Target, a thioredoxin domain-containing protein from Pseudomonadota: MTVPSWVGKVEELDATAFNRLARSSNVPILLYIGAPWCPPCTTMGPAVEKAAEDFGGHVRVVKVNAATDSQLLNSLKVAAVPMIVLYGEYGRELGRYLGNLSAREISRWVRTKFSQEQQEAYALVS

Starting design, a 65-residue minibinder: DNKGNYVAFFFKTKKKRDKFKKLVRKRLKKADIPEMKDVVIPNGYALMVKDTKDLKKLMKIYKEV

Modelled complex:
Amino acid sequence: MTVPSWVGKVEELDATAFNRLARSSNVPILLYIGAPWCPPCTTMGPAVEKAAEDFGGHVRVVKVNAATDSQLLNSLKVAAVPMIVLYGEYGRELGRYLGNLSAREISRWVRTKFSQEQQEAYALVS
Amino acid sequence: DNKGNYVAFFFKTKKKRDKFKKLVRKRLKKADIPEMKDVVIPNGYALMVKDTKDLKKLMKIYKEV
């Protein structure tokens, strides 16, 4: 059985690649936006990685570096970092959260953006 | 025990960053005003905001500047 390379991992993309992915994706996407000069982002990054492992193939996780991609800040109207943004199918934004979260808190926040039926289908309950 | 948010805001101009800081100090209770530190970045102006407990209010102020 072939598992897509993104499953359980955080892929780093630029803004252009992310926008293409979001428009074509049939799975939800969690976008993490951080910057290397941003001290709270150094703790948020590992939390996002752990959440990605927990999501498996149910939520695709992508990060973008705000320090090198000012296009992203403008196109997504990003006011501050660290930030996570959840996209449903085909680029529909379901919500965004500004600030630090633990991996468990990230998973809980993601669950709040889906109906109970979706949570069961995605194995996001618990 | 004191678990505030720690975030960095982005501004296109120094004037907007300075206005944001002024409004934060004007509108929040003295005890709730977070530590704010200017940050040098290549393509704009950033502000580190430590231990803010009312990030929603800061975002509202941000949209006004």

The site is largely nonpolar. It includes the target's W37, the neighbouring prolines P39 and P40, a loop running through A79, A80 and V81, and L98 on a strand. The binder's first strand lies along that loop, with backbone hydrogen bonds from binder A8 to target V81 and from binder F10 to target A79.

Every structure and every effect on binding described here comes from computation, not measurement. Each step mutates the incumbent, meaning the best design so far. From here on, residues belong to the binder unless marked as the target's.

Problem 1. Where does V39R/Y62T stand relative to the starting design in predicted binding?

Solution. Ahead, so it becomes the incumbent. On the second strand, V39 only grazes target W37, whereas the longer R39 rests against target P39. On the second helix, T62 keeps the contact that Y62 makes with target A79. F10 also gains target V78 and A79, while Y6, V7 and M59 give up some packing. The mutations arrive together, so neither can claim the credit.

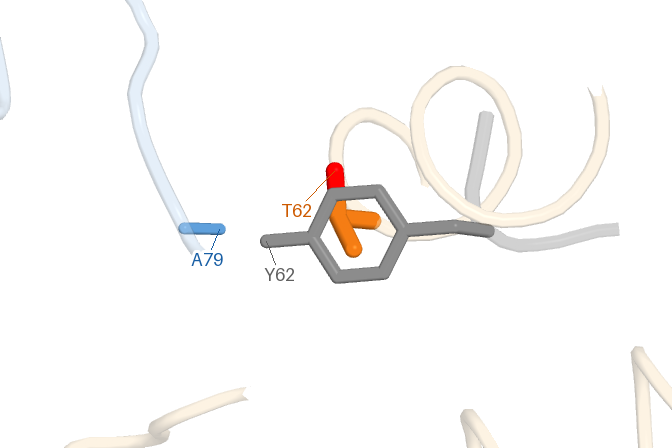
Y62T beside target A79, with the old side chain gray, the new one orange and target residues blue. Each close-up shows one of several predicted models, with close polar atoms joined by dashes; the text counts only contacts that most of the models share.

Problem 2. Does F10I represent an improvement in predicted binding?

Solution. No, a regression. F10 lies among target W37, L73 and V78 through V81. I10 instead meets target L98, G99 and N100, and its backbone pairs with target V81 in place of A79. This suggests that the strand slips along the site without the aromatic ring to anchor it.

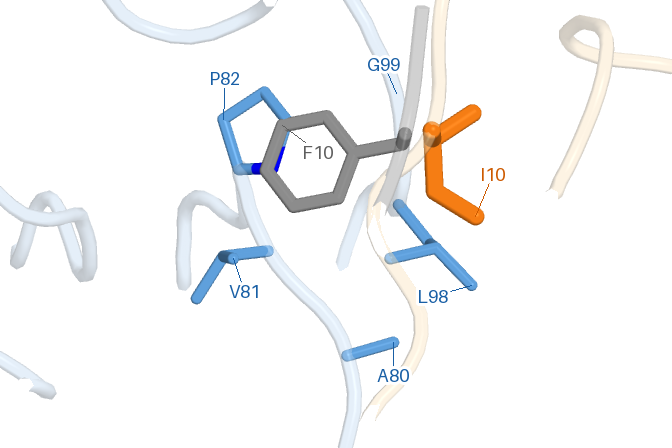
F10I with target A80, V81, P82, L98 and G99, the old binder laid onto the new pose.

Problem 3. True or false: F10V is expected to outperform the incumbent?

Solution. False, it is expected to underperform badly. The binder adopts a different pose, with V10 making the same displaced contacts as I10. A small branched side chain, although hydrophobic, seems a poor substitute for the broad ring.

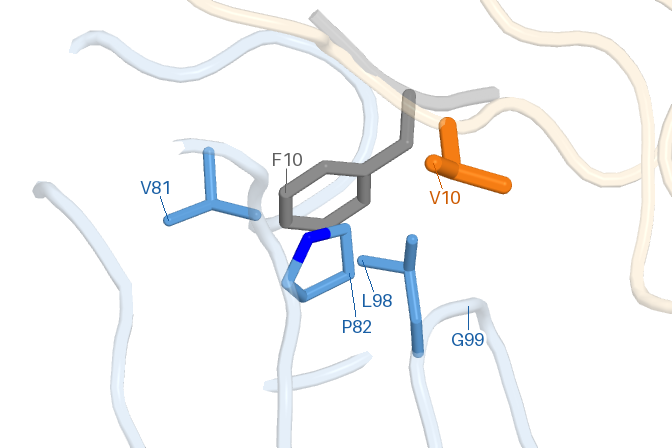
F10V with target V81, P82, L98 and G99, the old binder laid onto the new pose.

Problem 4. Would V7Y/A8L be predicted to bind less well than the incumbent?

Solution. Yes, far less well. Both first-strand positions gain contacts: Y7 adds target G99 to L98, and L8 adds packing against target C38 and V81 to W37. However, F10 stops packing against target V78, A79 and A80. That disturbance may outweigh the gains, though the step does not reveal which mutation causes it.

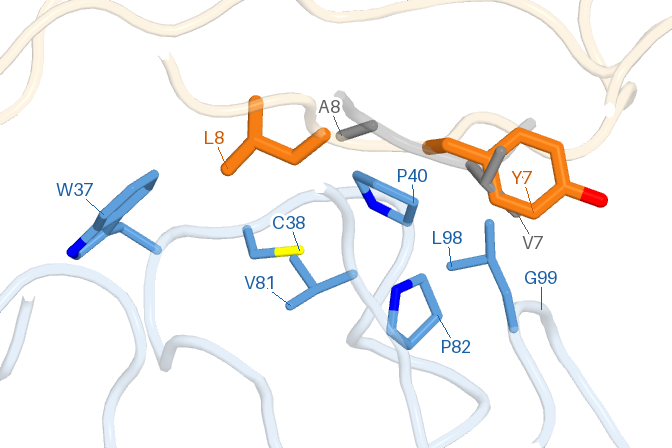
V7Y/A8L with target W37, C38, P40, V81, P82, L98 and G99.

Problem 5. Does D51E favour or disfavour binding in the model?

Solution. It favours modelled binding and is carried forward. D51, in a loop, has no lasting contact with the target. E51 hydrogen-bonds to target N100, including its backbone, probably because the extra methylene brings the carboxylate within reach. Y6 also gains a backbone hydrogen bond to target N100, and V7 meets target P82.

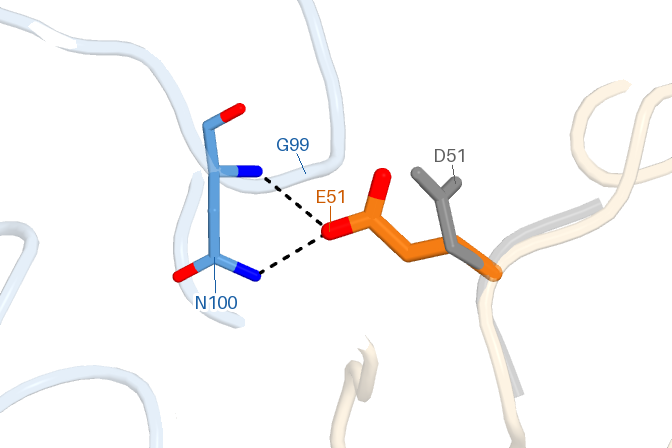
D51E with target G99 and N100.

Problem 6. Where does A8W stand against the incumbent in computed binding?

Solution. Ahead, and it takes over as incumbent. The methyl of A8 lies against target W37 alone, while W8 spreads across target W37, C38, P39 and P40 and keeps the backbone bond to target V81. Proline rings are good partners for a flat indole. K3 gains target P39 and F10 gains target A66, and together these changes apparently outweigh some lost packing by V7, R39 and M48.

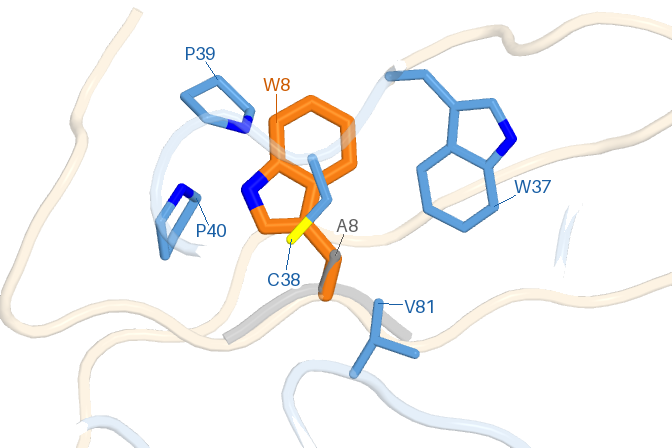
A8W with target W37, C38, P39, P40 and V81.

Problem 7. Does N2S improve predicted binding?

Solution. No, it is neither better nor worse, and the incumbent stays. Neither asparagine nor serine at this loop position engages the target steadily. K3 loses its contact with target P39 at no evident cost.

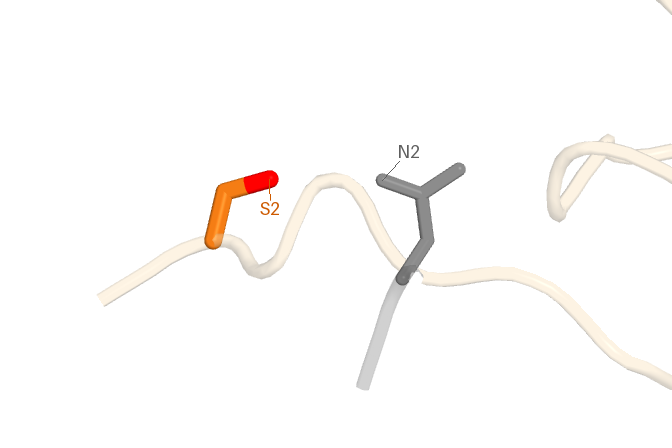
N2S, the old binder laid onto the new pose, with no target residue near enough to draw.

Problem 8. True or false: I41W would beat the incumbent in predicted binding?

Solution. False, it would fall far short. I41, on the second strand, sits against target W37. W41 lies against target A35, A66 and A67 instead, and F10 loses target W37 as well. The indole is probably too bulky for the space isoleucine fills, and its new contacts do not compensate.

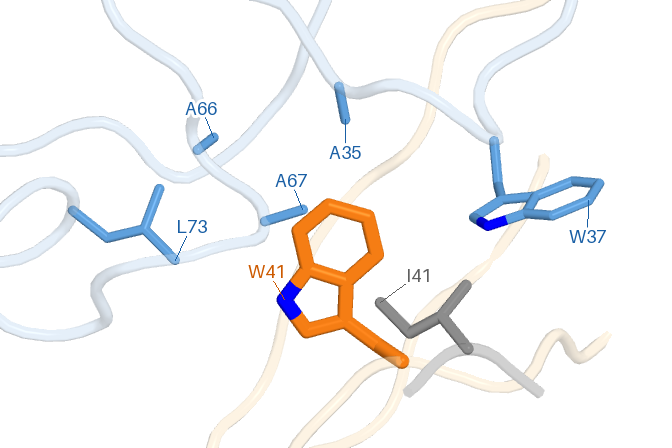
I41W with target A35, W37, A66, A67 and L73.

Problem 9. Would V7W be expected to bind less well than the incumbent?

Solution. Yes, less well. W7 retains valine's packing against target L98 and adds a hydrogen bond to that residue's backbone. Yet Y6 loses its bond to target N100, and E51 loses its bond to the backbone of the same residue. Accommodating the large ring seems to cost more nearby than it earns locally.

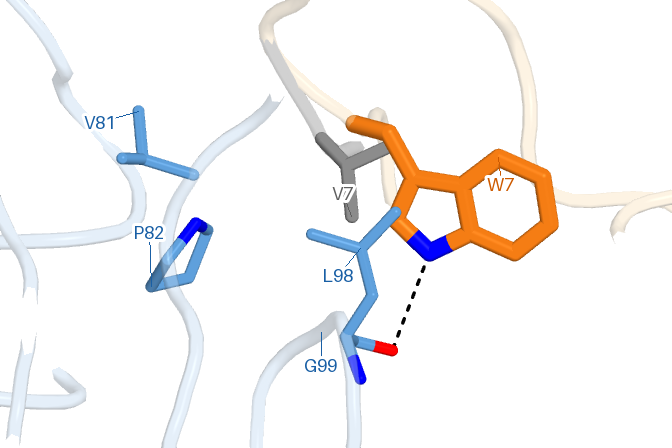
V7W with target V81, P82, L98 and G99.

Problem 10. Does N5H favour or disfavour predicted binding?

Solution. It does neither, so N5 stays. Both side chains merely brush target N100 from a loop. N2 picks up target P39 and W8 lets go of target C38, with no clear net effect.

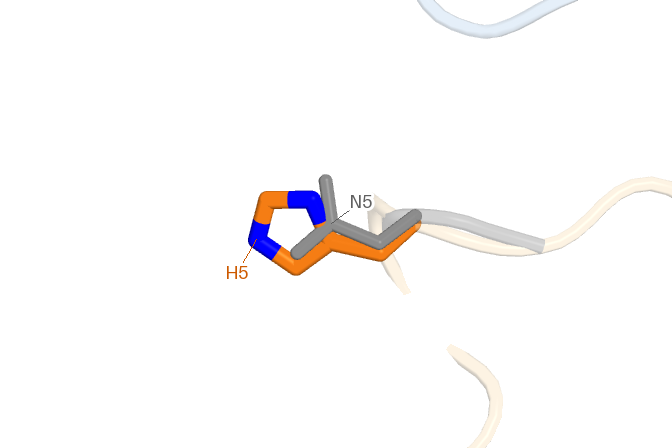
N5H, with no target residue near enough to draw.

Problem 11. Where does I41W/P42M stand relative to the incumbent in modelled binding?

Solution. Far behind. This time W41 keeps target W37 and adds A67. In the adjoining loop, however, P42 rests on target W37, whereas M42 only skims target A67 and T68. F10 also loses target A66. Since I41W alone is already very damaging, P42M evidently fails to rescue it, but its own effect is unknown.

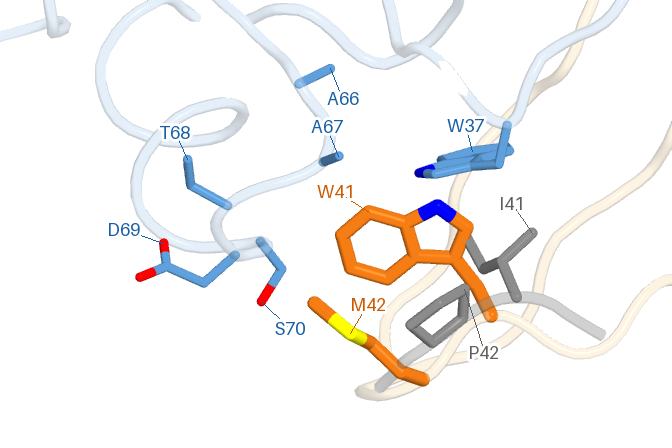
I41W/P42M with target W37 and A66 through S70.

Problem 12. Is K3G an improvement in computed binding?

Solution. No, the two are about level, and K3 is retained. Lysine leans on target P39, while glycine makes only glancing contact with target P40 and N100. Removing the whole side chain changes little, which suggests that this loop contact is dispensable.

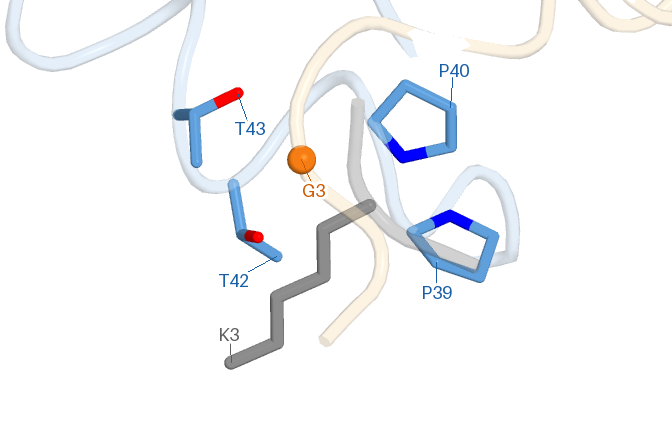
K3G with target P39, P40, T42 and T43.

Problem 13. True or false: K3L/W8S is predicted to outperform the incumbent?

Solution. False, it is predicted to do far worse. S8 keeps target W37 and the backbone bond to target V81, but gives up tryptophan's coverage of target C38, P39 and P40. L3 scarcely reaches target P39. New packing by M48 and M59 does not make up the difference. Because position 3 tolerates glycine, W8S is the likelier cause, although it is not tested alone.

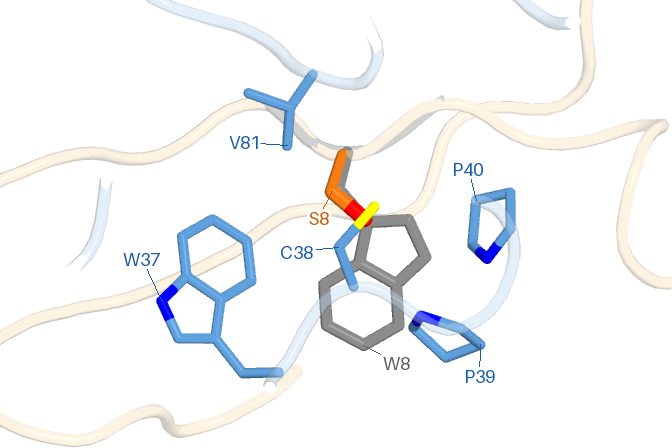
W8S with target W37, C38, P39, P40 and V81.

Problem 14. Would F9M bind less well than the incumbent, according to the prediction?

Solution. Yes, much less well. F9, on the first strand, bridges target A80 and L98, while M9 reaches only A80. T62 also loses target A79, though M59 gains target A80. Flexible methionine apparently cannot span this surface as the rigid ring does.

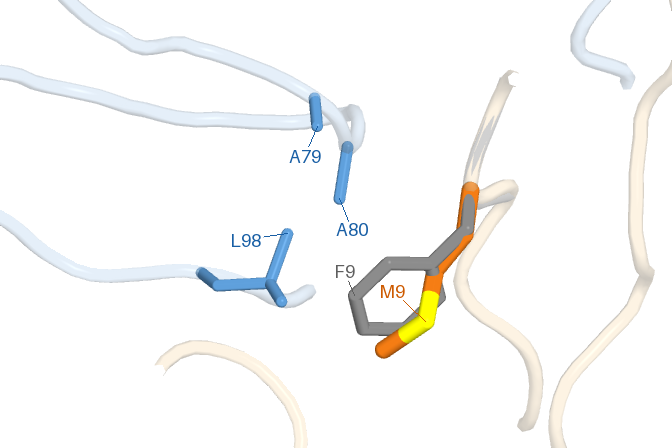
F9M with target A79, A80 and L98.

Problem 15. Does F10V favour or disfavour predicted binding now that the incumbent carries W8 and E51?

Solution. It strongly disfavours it. Here the backbone bond to target A79 survives, but V10 packs only against target W37, giving up F10's packing with target A66, L73, A79, A80 and V81. Valine thus fares badly even with the strand in place, which points to the missing ring itself as the problem.

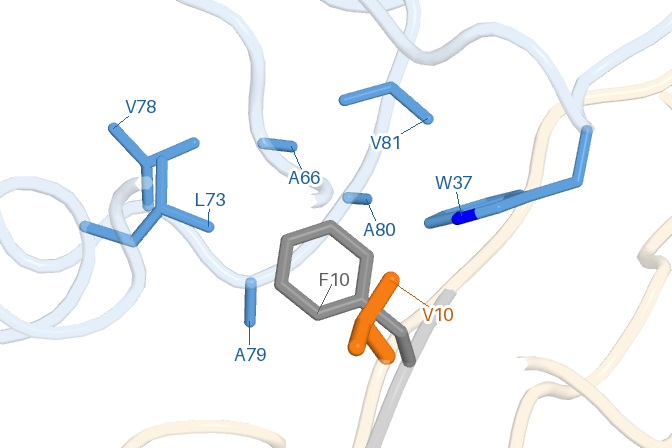
F10V with target W37, A66, L73 and V78 through V81.

Problem 16. Where does I41V stand against the incumbent in predicted binding?

Solution. Behind. V41 still touches target W37, and the only contact lost is the seemingly dispensable one between K3 and target P39. The contacts therefore do not explain the result, although a side chain one carbon smaller may fit less snugly.

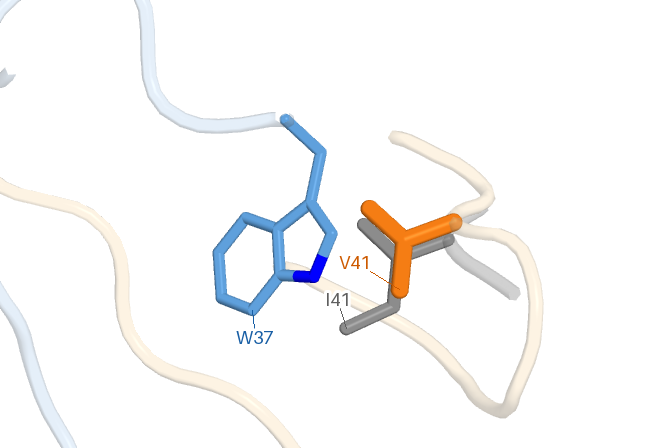
I41V with target W37.

Problem 17. Does I41N represent an improvement in modelled binding?

Solution. No, a large regression. N41 remains against target W37, and N43 gains a hydrogen bond to the backbone of target A67, while F10 loses target A66. Asparagine is near isoleucine in size but polar, and burying its amide against an aromatic ring probably carries a cost in lost hydration.

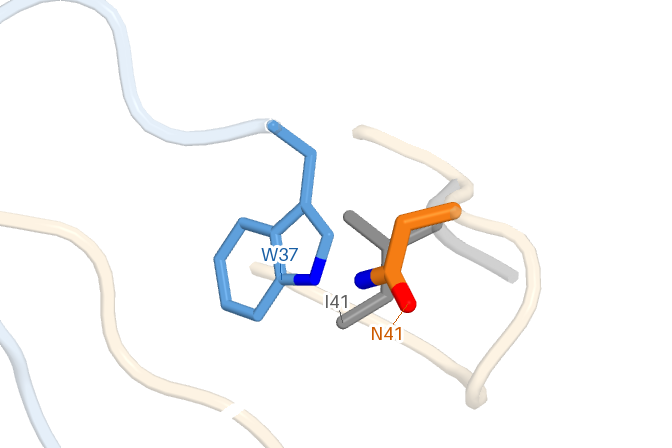
I41N with target W37.

Problem 18. True or false: D32E would surpass the incumbent in computed binding?

Solution. False, the two would roughly tie, and D32 stays. Neither residue has a persistent target contact from this loop. The same lengthening helps at position 51, presumably because a partner lies within reach there.

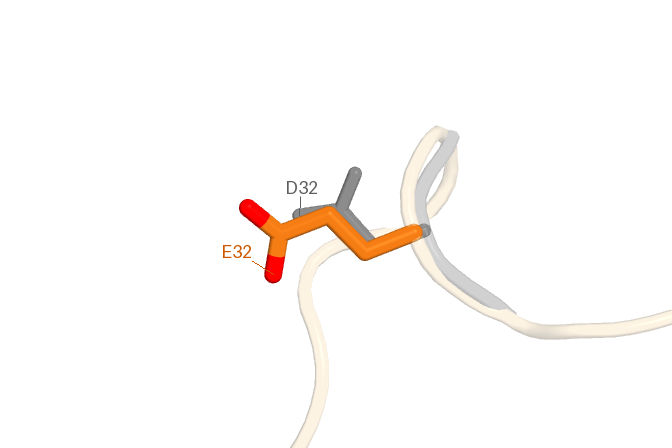
D32E, with no target residue near enough to draw.

Problem 19. Would F9S be expected to bind less well than the incumbent?

Solution. Yes, far less well. S9 hardly reaches target A79 and A80, and the ring's packing against target A80 and L98 is gone. Y6 and E51 each lose a hydrogen bond to target N100 too. As with methionine, losing the bridge to target L98 is a plausible cause.

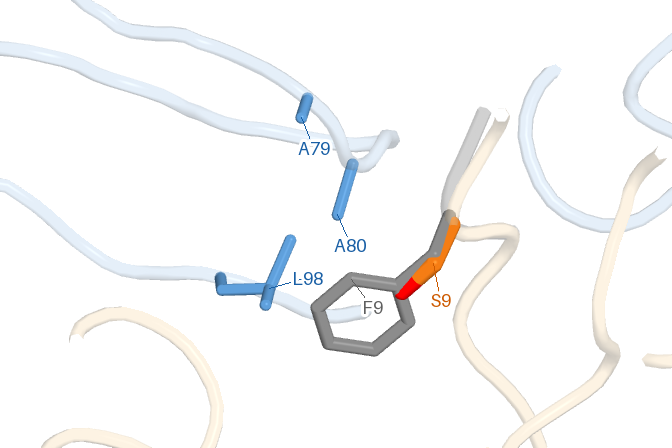
F9S with target A79, A80 and L98.

The best design overall is the incumbent from step 6, carrying A8W/V39R/D51E/Y62T. It is predicted to bind far better than the starting design, and its interface is modelled with confidence.

Final design: DNKGNYVWFFFKTKKKRDKFKKLVRKRLKKADIPEMKDRVIPNGYALMVKETKDLKKLMKITKEV

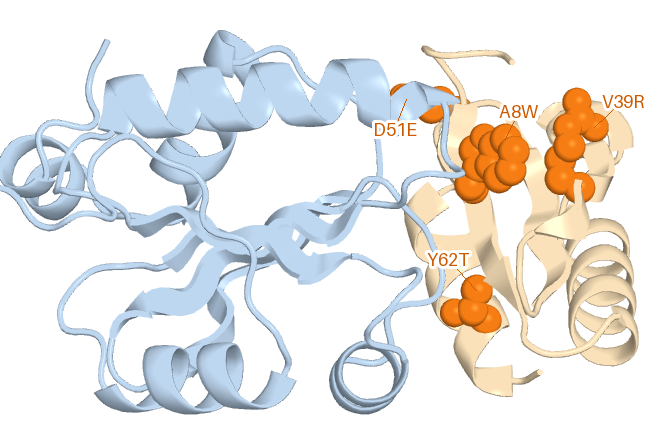
The final complex, with the target pale blue, the binder pale orange and side chains that differ from the start as orange spheres.

For this target, the predictions favour a binder strand that pairs with the backbone of target A79 and V81 and presents three consecutive aromatic side chains. W8 covers target W37 through P40, F9 bridges target A80 and L98, and F10 fills the space among target W37, A66, L73 and A79 through V81. Around that core, they favour isoleucine at position 41 against target W37, valine over tryptophan at position 7 beside target L98, and glutamate at position 51 to reach target N100. R39 and T62 are supported only as a pair, and the mutations tried alone at loop positions 2, 3, 5 and 32 make little difference.

The predictions argue against trading the core rings for aliphatic or small polar side chains, and against making position 41 bulkier, smaller or polar. They favour new contacts that leave the aromatic packing and the hydrogen bonds to target N100 intact.